An aspartate sits on the face of a helix in the target, a four-helix bundle protein from Pseudomonadota. In the starting complex, a 117-residue nanobody turns the backbone of its CDR2 loop toward this acidic side chain. All structures and rankings here come from computation, and none has been measured in the laboratory.

Target sequence: MFVKYDELRVYKLAYSSALDIHHQSLQFPKIEQYGGLADQLRCSSKSICANIAEGLEKLSSRDEEKRFLSIARGSCAEVIIWLKFCRDLKYLSAESSAQFIQNYDDISKMIYAMIQKRKKNS

Starting nanobody: QVQLAESGGGLVQPGGSLRLSCSASGGSVLPYEMGWYRQAPGKQRELVASIIGLYYPDTNYADSVKGRFTISRDNVEKRVYLEMNNLKPEDTAVYYCNAERGNSEYWGQGTQVTVSS

Backbone model:
Amino acid sequence: MFVKYDELRVYKLAYSSALDIHHQSLQFPKIEQYGGLADQLRCSSKSICANIAEGLEKLSSRDEEKRFLSIARGSCAEVIIWLKFCRDLKYLSAESSAQFIQNYDDISKMIYAMIQKRKKNS
Amino acid sequence: QVQLAESGGGLVQPGGSLRLSCSASGGSVLPYEMGWYRQAPGKQRELVASIIGLYYPDTNYADSVKGRFTISRDNVEKRVYLEMNNLKPEDTAVYYCNAERGNSEYWGQGTQVTVSS
Repeated sequence: MFVKYDELRVYKLAYSSALDIHHQSLQFPKIEQYGGLADQLRCSSKSICANIAEGLEKLSSRDEEKRFLSIARGSCAEVIIWLKFCRDLKYLSAESSAQFIQNYDDISKMIYAMIQKRKKNS
Repeated sequence: QVQLAESGGGLVQPGGSLRLSCSASGGSVLPYEMGWYRQAPGKQRELVASIIGLYYPDTNYADSVKGRFTISRDNVEKRVYLEMNNLKPEDTAVYYCNAERGNSEYWGQGTQVTVSS
């Protein structure tokens, strides 16, 4: 019944992805490092992890779980938007951008399935 | 849709080494979550090694292979490798490449590894 968030497949994937995003963002132009696309990417990608963790906290109600998971899904959409800017501005290669975008789409779908399961069981 | 193909299996003496390779096709990118499983005759398929991530990879190994096997990935060549050292007869199995993409799971057809003298 009580699943610790850091044992979840989707959390592990989101966490690893956020580390890779952070790594790649360090090579962005200086103008992007503080308040720019690098900062936006780091914030949004880590927000996914934080919202999954908060939603799965033992004291969270079913409604709180779904709310935090929905916020995490919104952050996935936000990361994808920033990645498209990074691709088009050539801060990321086409290959790297495609890898990250697919990965966050996958995370979003996994979170959606979790939300749907909570709706059925509540 | 991802298609996986394994290679590098064969017959090897105890103490020997093999390098398995798994190529991924049917998508523009190598899946983020990949791994190797094995199945010996009459036994259940078991995880051997897994890898998640690109630059800060999180790797996991079955206790029976720790220190002997190494999983790695090459994102340019779109391949995942299993370097197997100090092979033992109990490592004899069909080895399968696995990928996970969202809610989908993909398997190769397997490659035979046989360790005997």

Numbering runs sequentially along each chain rather than following an antibody scheme. The aspartate is the target's D20, and it hydrogen-bonds to the backbone of binder L54, Y55 and Y56 and to binder Y32 in CDR1. Binder E33 and E100 form salt bridges with target R9, while binder V29 rests on target A98 and Q99.

Every mutation is made in the binder. Each mutant is built on and compared with the template, the best design so far, which at first is the starting nanobody.

## Mutant 1

What happens with Y to F at position 55 in CDR2 and R to N at position 101 in CDR3?

Prediction: The mutant ranks far worse. In the template, Y55 lies against target D20, H23 and Q24 and hydrogen-bonds to Q24, while R101 touches target Q102. Phenylalanine lacks the hydroxyl and asparagine has less reach, but the complex cannot be modelled reliably, so neither can be singled out.

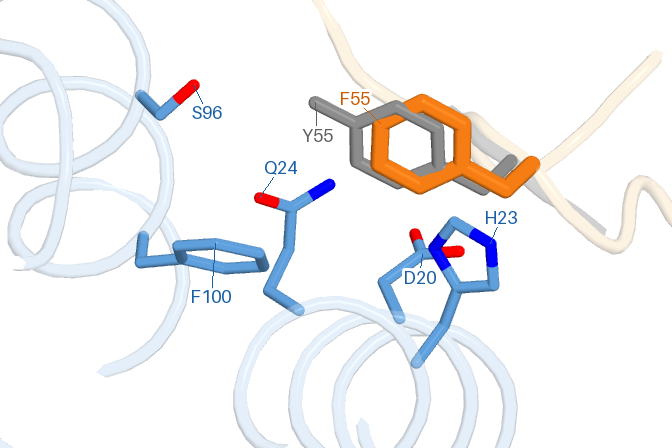
Y to F at position 55 near target D20, H23 and Q24, with the old side chain gray, the new one orange and target residues blue. Dashes in these pictures mark polar contacts in a single prediction; the description keeps to bonds found in a majority of the models.

## Mutant 2

How does the binder fare with S to G at position 28, I to P at 52, Y to T at 56 and R to K at 101?

Prediction: It is a much poorer predicted binder, with no dependable placement on the target. S28 has no lasting contact to lose, but I52 covers target L13, and Y56 covers target L19 and H23. Proline could distort CDR2, though that is only one possible cause.

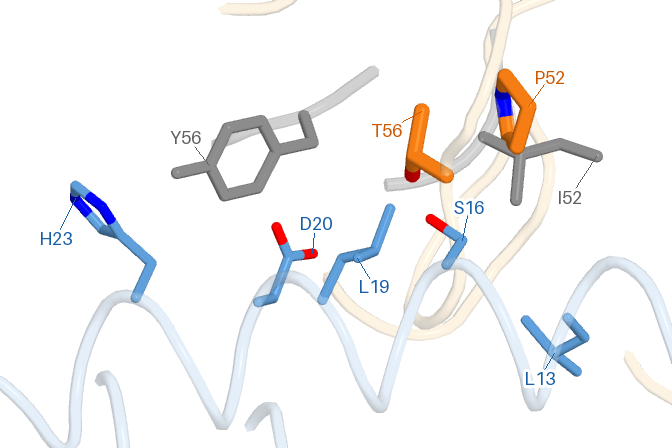
Y to T at position 56 and I to P at 52, overlaid on the template's pose near target L13, L19 and H23.

## Mutant 3

What follows from Y to N at position 55 and Y to P at 56?

Prediction: Predicted affinity is lower. Both new residues merely graze target D20 and H23, and their backbone bonds to D20 disappear; proline has no amide hydrogen to donate. Binder V76 reaches target E95 and binder R101 pairs with target D106, apparently without making up the loss.

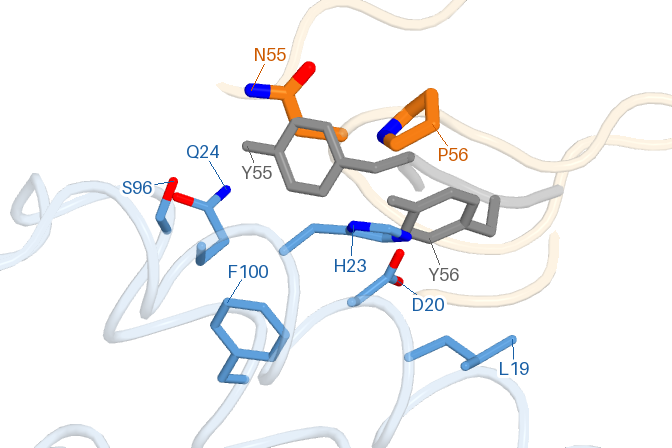
Y to N at position 55 and Y to P at 56 beside target D20, H23 and Q24.

## Mutant 4

What about L to T at position 54 with Y to Q at 56?

Prediction: This pair ranks worse. T54 hydrogen-bonds to target D20 but gives up leucine's packing on target Q99 and F100. Q56 loses all lasting contact, including with target L19 and H23. New hydrogen bonds from CDR3 seem a poor exchange for this buried surface.

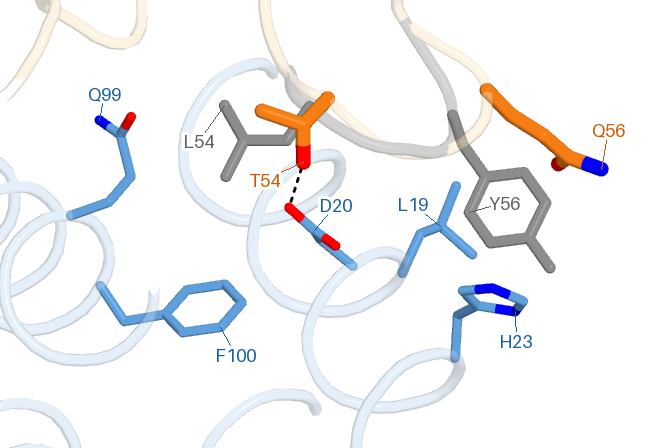
L to T at position 54 and Y to Q at 56 among target L19, D20, H23, Q99 and F100.

## Mutant 5

What is the effect of S to I at position 28, V to F at 29, E to D at 33 and D to Y at 58?

Prediction: The ranking falls sharply, and the binder's position becomes uncertain. Phenylalanine may be too bulky where V29 meets target A98 and Q99, or aspartate too short to keep E33's salt bridge to target R9. The template's S28 and D58 make no consistent contact.

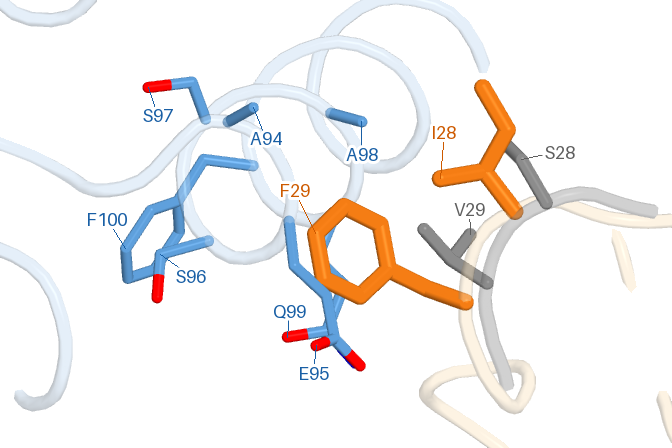
V to F at position 29 and S to I at 28, overlaid on the template's pose near target A98 and Q99.

## Mutant 6

What does Y to W at position 55 do alone?

Prediction: It ranks about the same. Tryptophan keeps the backbone bond to target D20 and the packing on D20, H23 and Q24. Its larger ring reaches target F100, but the hydrogen bond to Q24 goes, so gain and loss may cancel. The template is unchanged.

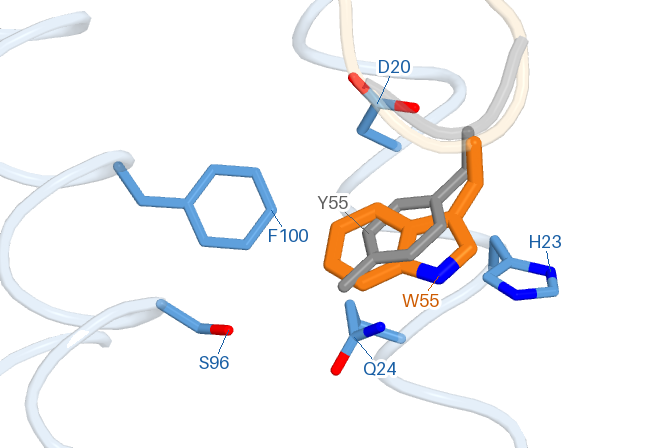
Y to W at position 55 with target D20, H23, Q24 and F100.

## Mutant 7

How do L to R at position 30 in CDR1 and I to L at 52 in CDR2 affect the design?

Prediction: The mutant is a better predicted binder. L30 only brushes target Q99, whereas R30 forms a salt bridge with target E95, as does K78 of the binder's framework. L52 spreads beyond target L13 to K12 and S16. Charge pairing, broader packing or both could be responsible, and both mutations enter the template.

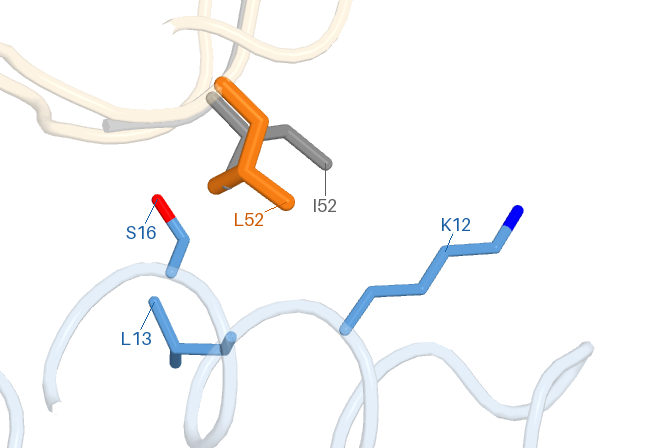
I to L at position 52 against target K12, L13 and S16.

## Mutant 8

What comes of Y to W at position 32 with L to N at 54?

Prediction: Predicted affinity is far lower. Y32 touches target L13, S16, Q99 and N103 and hydrogen-bonds to S16 and D20. W32 keeps only L13, suggesting that the wider ring fits poorly between the helices. N54 retains the backbone bond to target D20, but binder Y55 and Y56 lose hydrogen bonds to target Q24 and H23.

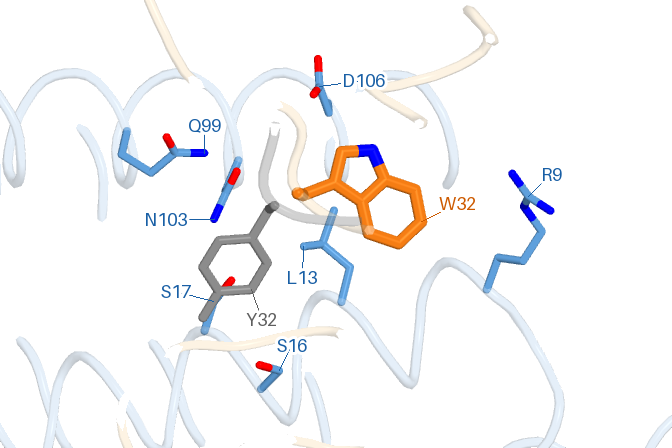
Y to W at position 32 near target L13, S16, Q99 and N103.

## Mutant 9

And Y to T at position 32 with G to N at 102 in CDR3?

Prediction: This mutant ranks far worse. Threonine, probably too short, scarcely reaches target L13, Q99 and N103. N102 hydrogen-bonds to target D106 but lacks glycine's backbone bond to target R9. Binder L54 also loses its bond to target D20.

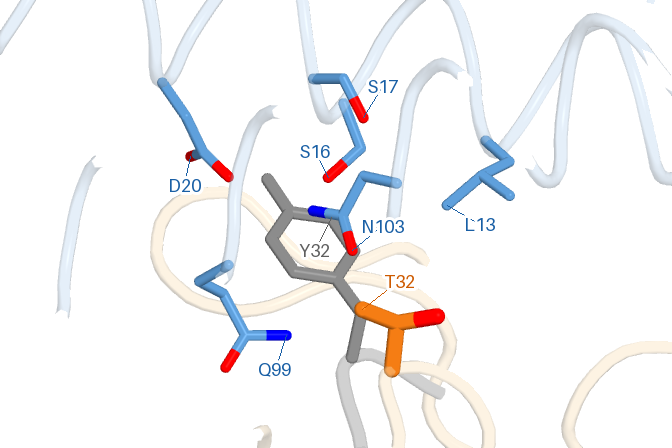
Y to T at position 32 facing target L13, Q99 and N103.

## Mutant 10

What does Y to W at position 55 do now that the template carries R30 and L52?

Prediction: Here it makes a much poorer predicted binder. W55 reaches target S96 and F100 but loses H23, the hydrogen bond to Q24 and the backbone bond to D20. Binder K78 also parts from target E95. Since the same mutation is neutral in mutant 6, its effect appears to depend on the surrounding sequence.

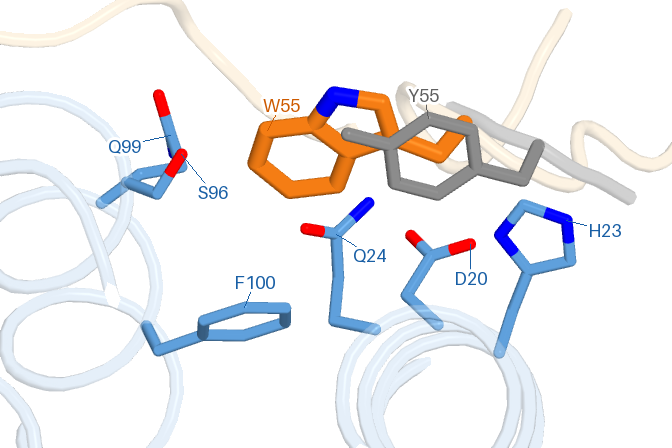
Y to W at position 55 among target D20, H23, Q24, S96 and F100.

## Mutant 11

What results from Y to I at both positions 32 and 55?

Prediction: The design ranks worse. I32 packs against target L13 and N103 but no longer S16 or Q99, and I55 still covers target D20, H23 and Q24. Both tyrosines' hydrogen bonds vanish, along with binder L54's backbone bond to D20. The remaining packing seems not to compensate.

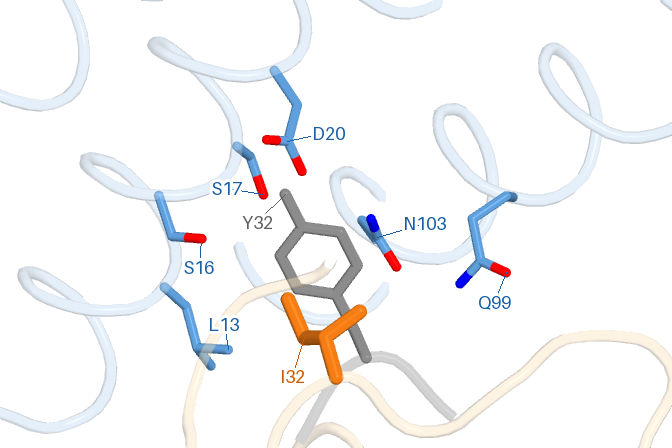
Y to I at position 32 near target L13, S16 and N103.

## Mutant 12

How does the binder respond to V to F at position 29, Y to W at 32, Y to H at 55 and R to Y at 101?

Prediction: It ranks far worse, and no trustworthy complex emerges. All three CDRs change where they meet the target: V29 and R101 near target Q102, Y32 at target S16 and Y55 at target H23. Crowding in CDR1 is plausible but unproven.

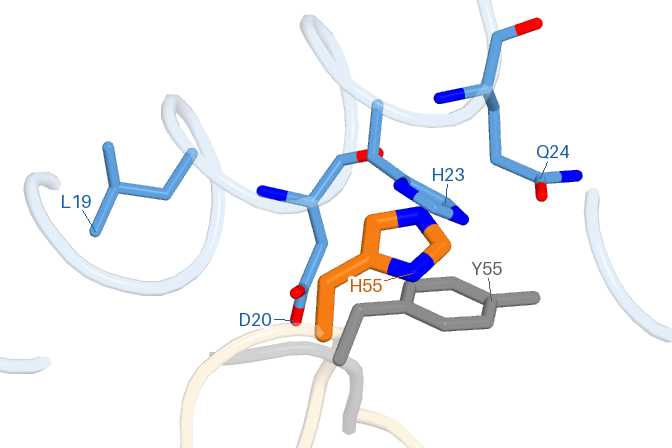
Y to H at position 55, overlaid on the template's pose near target D20, H23 and Q24.

## Mutant 13

What if CDR2 takes L to I at position 54, Y to W at 55, Y to A at 56 and D to L at 58?

Prediction: Predicted affinity is higher. The backbones of I54, W55 and A56 all bond to target D20. I54 adds packing on target Q99, and W55 keeps H23 and Q24 while extending to target S96, Q99 and F100. A56 gives up H23 but still touches target L19, and L58 covers target Y15 and L19, where aspartate made no lasting contact.

Binder R30 loses its salt bridge to target E95, and binder L52 leaves target L13 while gaining a backbone bond to S16. The small alanine may let the loop settle with tryptophan in place, but no mutation is tested separately here. All four join the template.

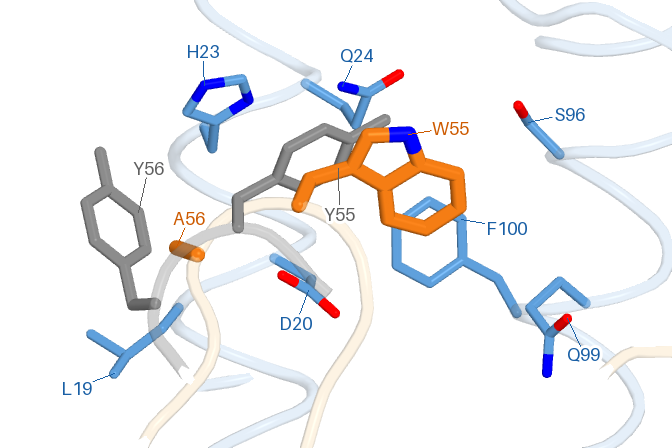
Y to W at position 55 and Y to A at 56 with target L19, D20, H23, Q24 and F100.

## Mutant 14

What happens with R to Y at position 30 and I to H at 54?

Prediction: This is a poorer predicted binder. Y30 loses R30's backbone bond to target Q99. H54 keeps the bond to target D20 but replaces packing on Q99 with a hydrogen bond, and binder W55 also leaves Q99. This spot may prefer nonpolar cover.

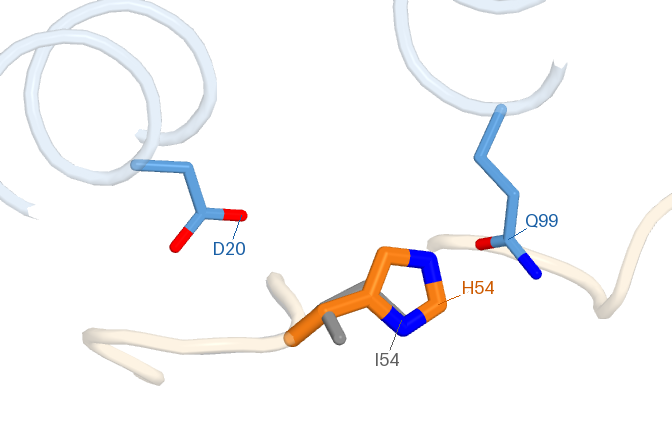
I to H at position 54 beside target D20 and Q99.

## Mutant 15

What about R to V at position 30, Y to F at 32, L to Y at 58 and R to N at 101?

Prediction: The ranking drops steeply, with no reliable binding arrangement. Phenylalanine cannot make Y32's hydrogen bond to target D20, and tyrosine adds bulk where L58 meets target Y15 and L19. In the template, R30 bonds to target Q99, while R101 only skims the surface. The cause cannot be assigned.

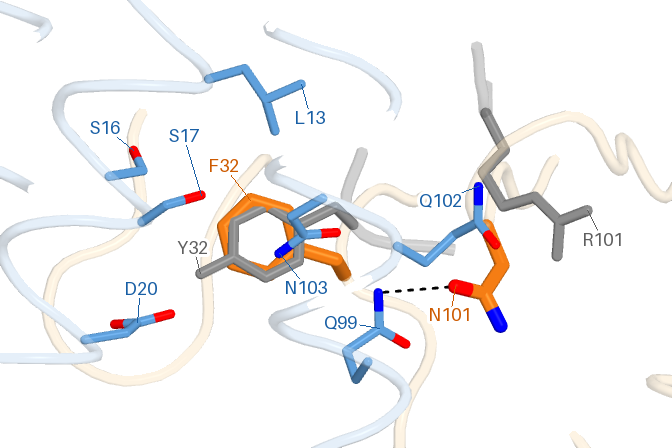
Y to F at position 32 and R to N at 101 near target S16, D20, Q102 and N103.

## Mutant 16

What does Y to M at position 32 do alone?

Prediction: It ranks better and becomes the template. Methionine keeps the packing on target L13, S16, S17 and N103, while losing target Q99 and the hydrogen bond to D20. The contacts alone do not explain the gain. A long, flexible side chain may fit more comfortably than a ring, and the hydroxyl appears dispensable in this template.

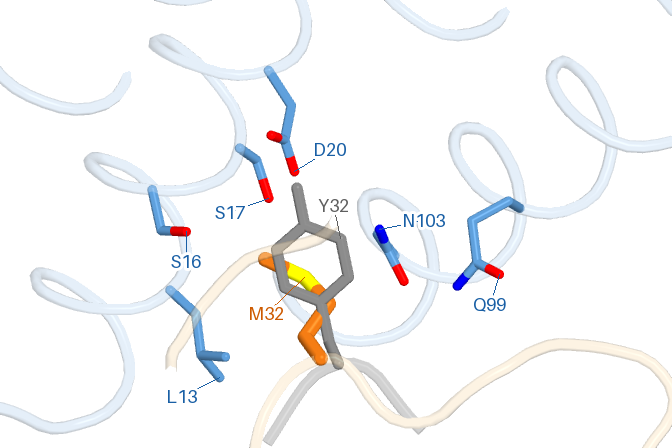
Y to M at position 32 against target L13, S16, S17 and N103.

## Mutant 17

What does E to I at position 33 do alone?

Prediction: Predicted affinity is lower. Isoleucine still touches target L13 but cannot form glutamate's salt bridge with target R9. With only one mutation involved, the lost charge pair is the likely cause.

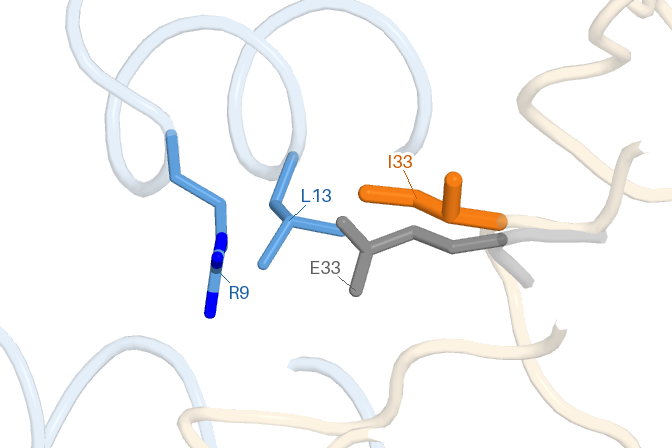
E to I at position 33 beside target R9 and L13.

## What the target asks of a binder

Mutant 16 is the best design overall, ranking far better than the start with a confidently modelled interface. It carries R30, M32, L52, I54, W55, A56 and L58.

Final nanobody: QVQLAESGGGLVQPGGSLRLSCSASGGSVRPMEMGWYRQAPGKQRELVASILGIWAPLTNYADSVKGRFTISRDNVEKRVYLEMNNLKPEDTAVYYCNAERGNSEYWGQGTQVTVSS

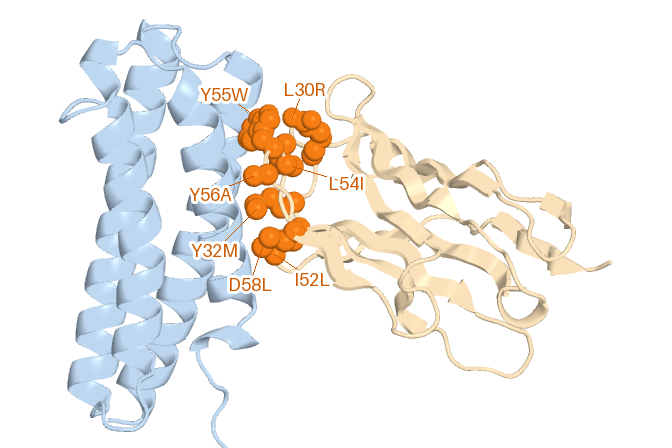
The final complex, with the target pale blue, the binder pale orange and side chains that differ from the start as orange spheres.

The predictions favor a CDR2 whose backbone at positions 54 to 56 bonds to target D20, surrounded by largely nonpolar side chains. Binder I54 covers target Q99, W55 spans target H23, Q24 and F100, and A56 and L58 meet target L19, with L58 also reaching Y15. Tryptophan is favored only as part of this remodelled loop. Leucine at binder position 52 packs on target K12 and S16.

In CDR1, the predictions favor a flexible, hydrophobic methionine at position 32, against target L13, S16, S17 and N103, and glutamate at 33, which joins binder E100 in pairing with target R9. Binder V29 and R30 hold target Q99, and framework K78 pairs with target E95.

The clearest things to avoid are removing the charge at binder position 33 and adding tryptophan at 55 without regard to the rest of the binder. Proline in CDR2, polar residues at 54, phenylalanine at 29, and tryptophan, phenylalanine or β-branched residues at 32 also appear only in poorer predicted binders, though always alongside other mutations.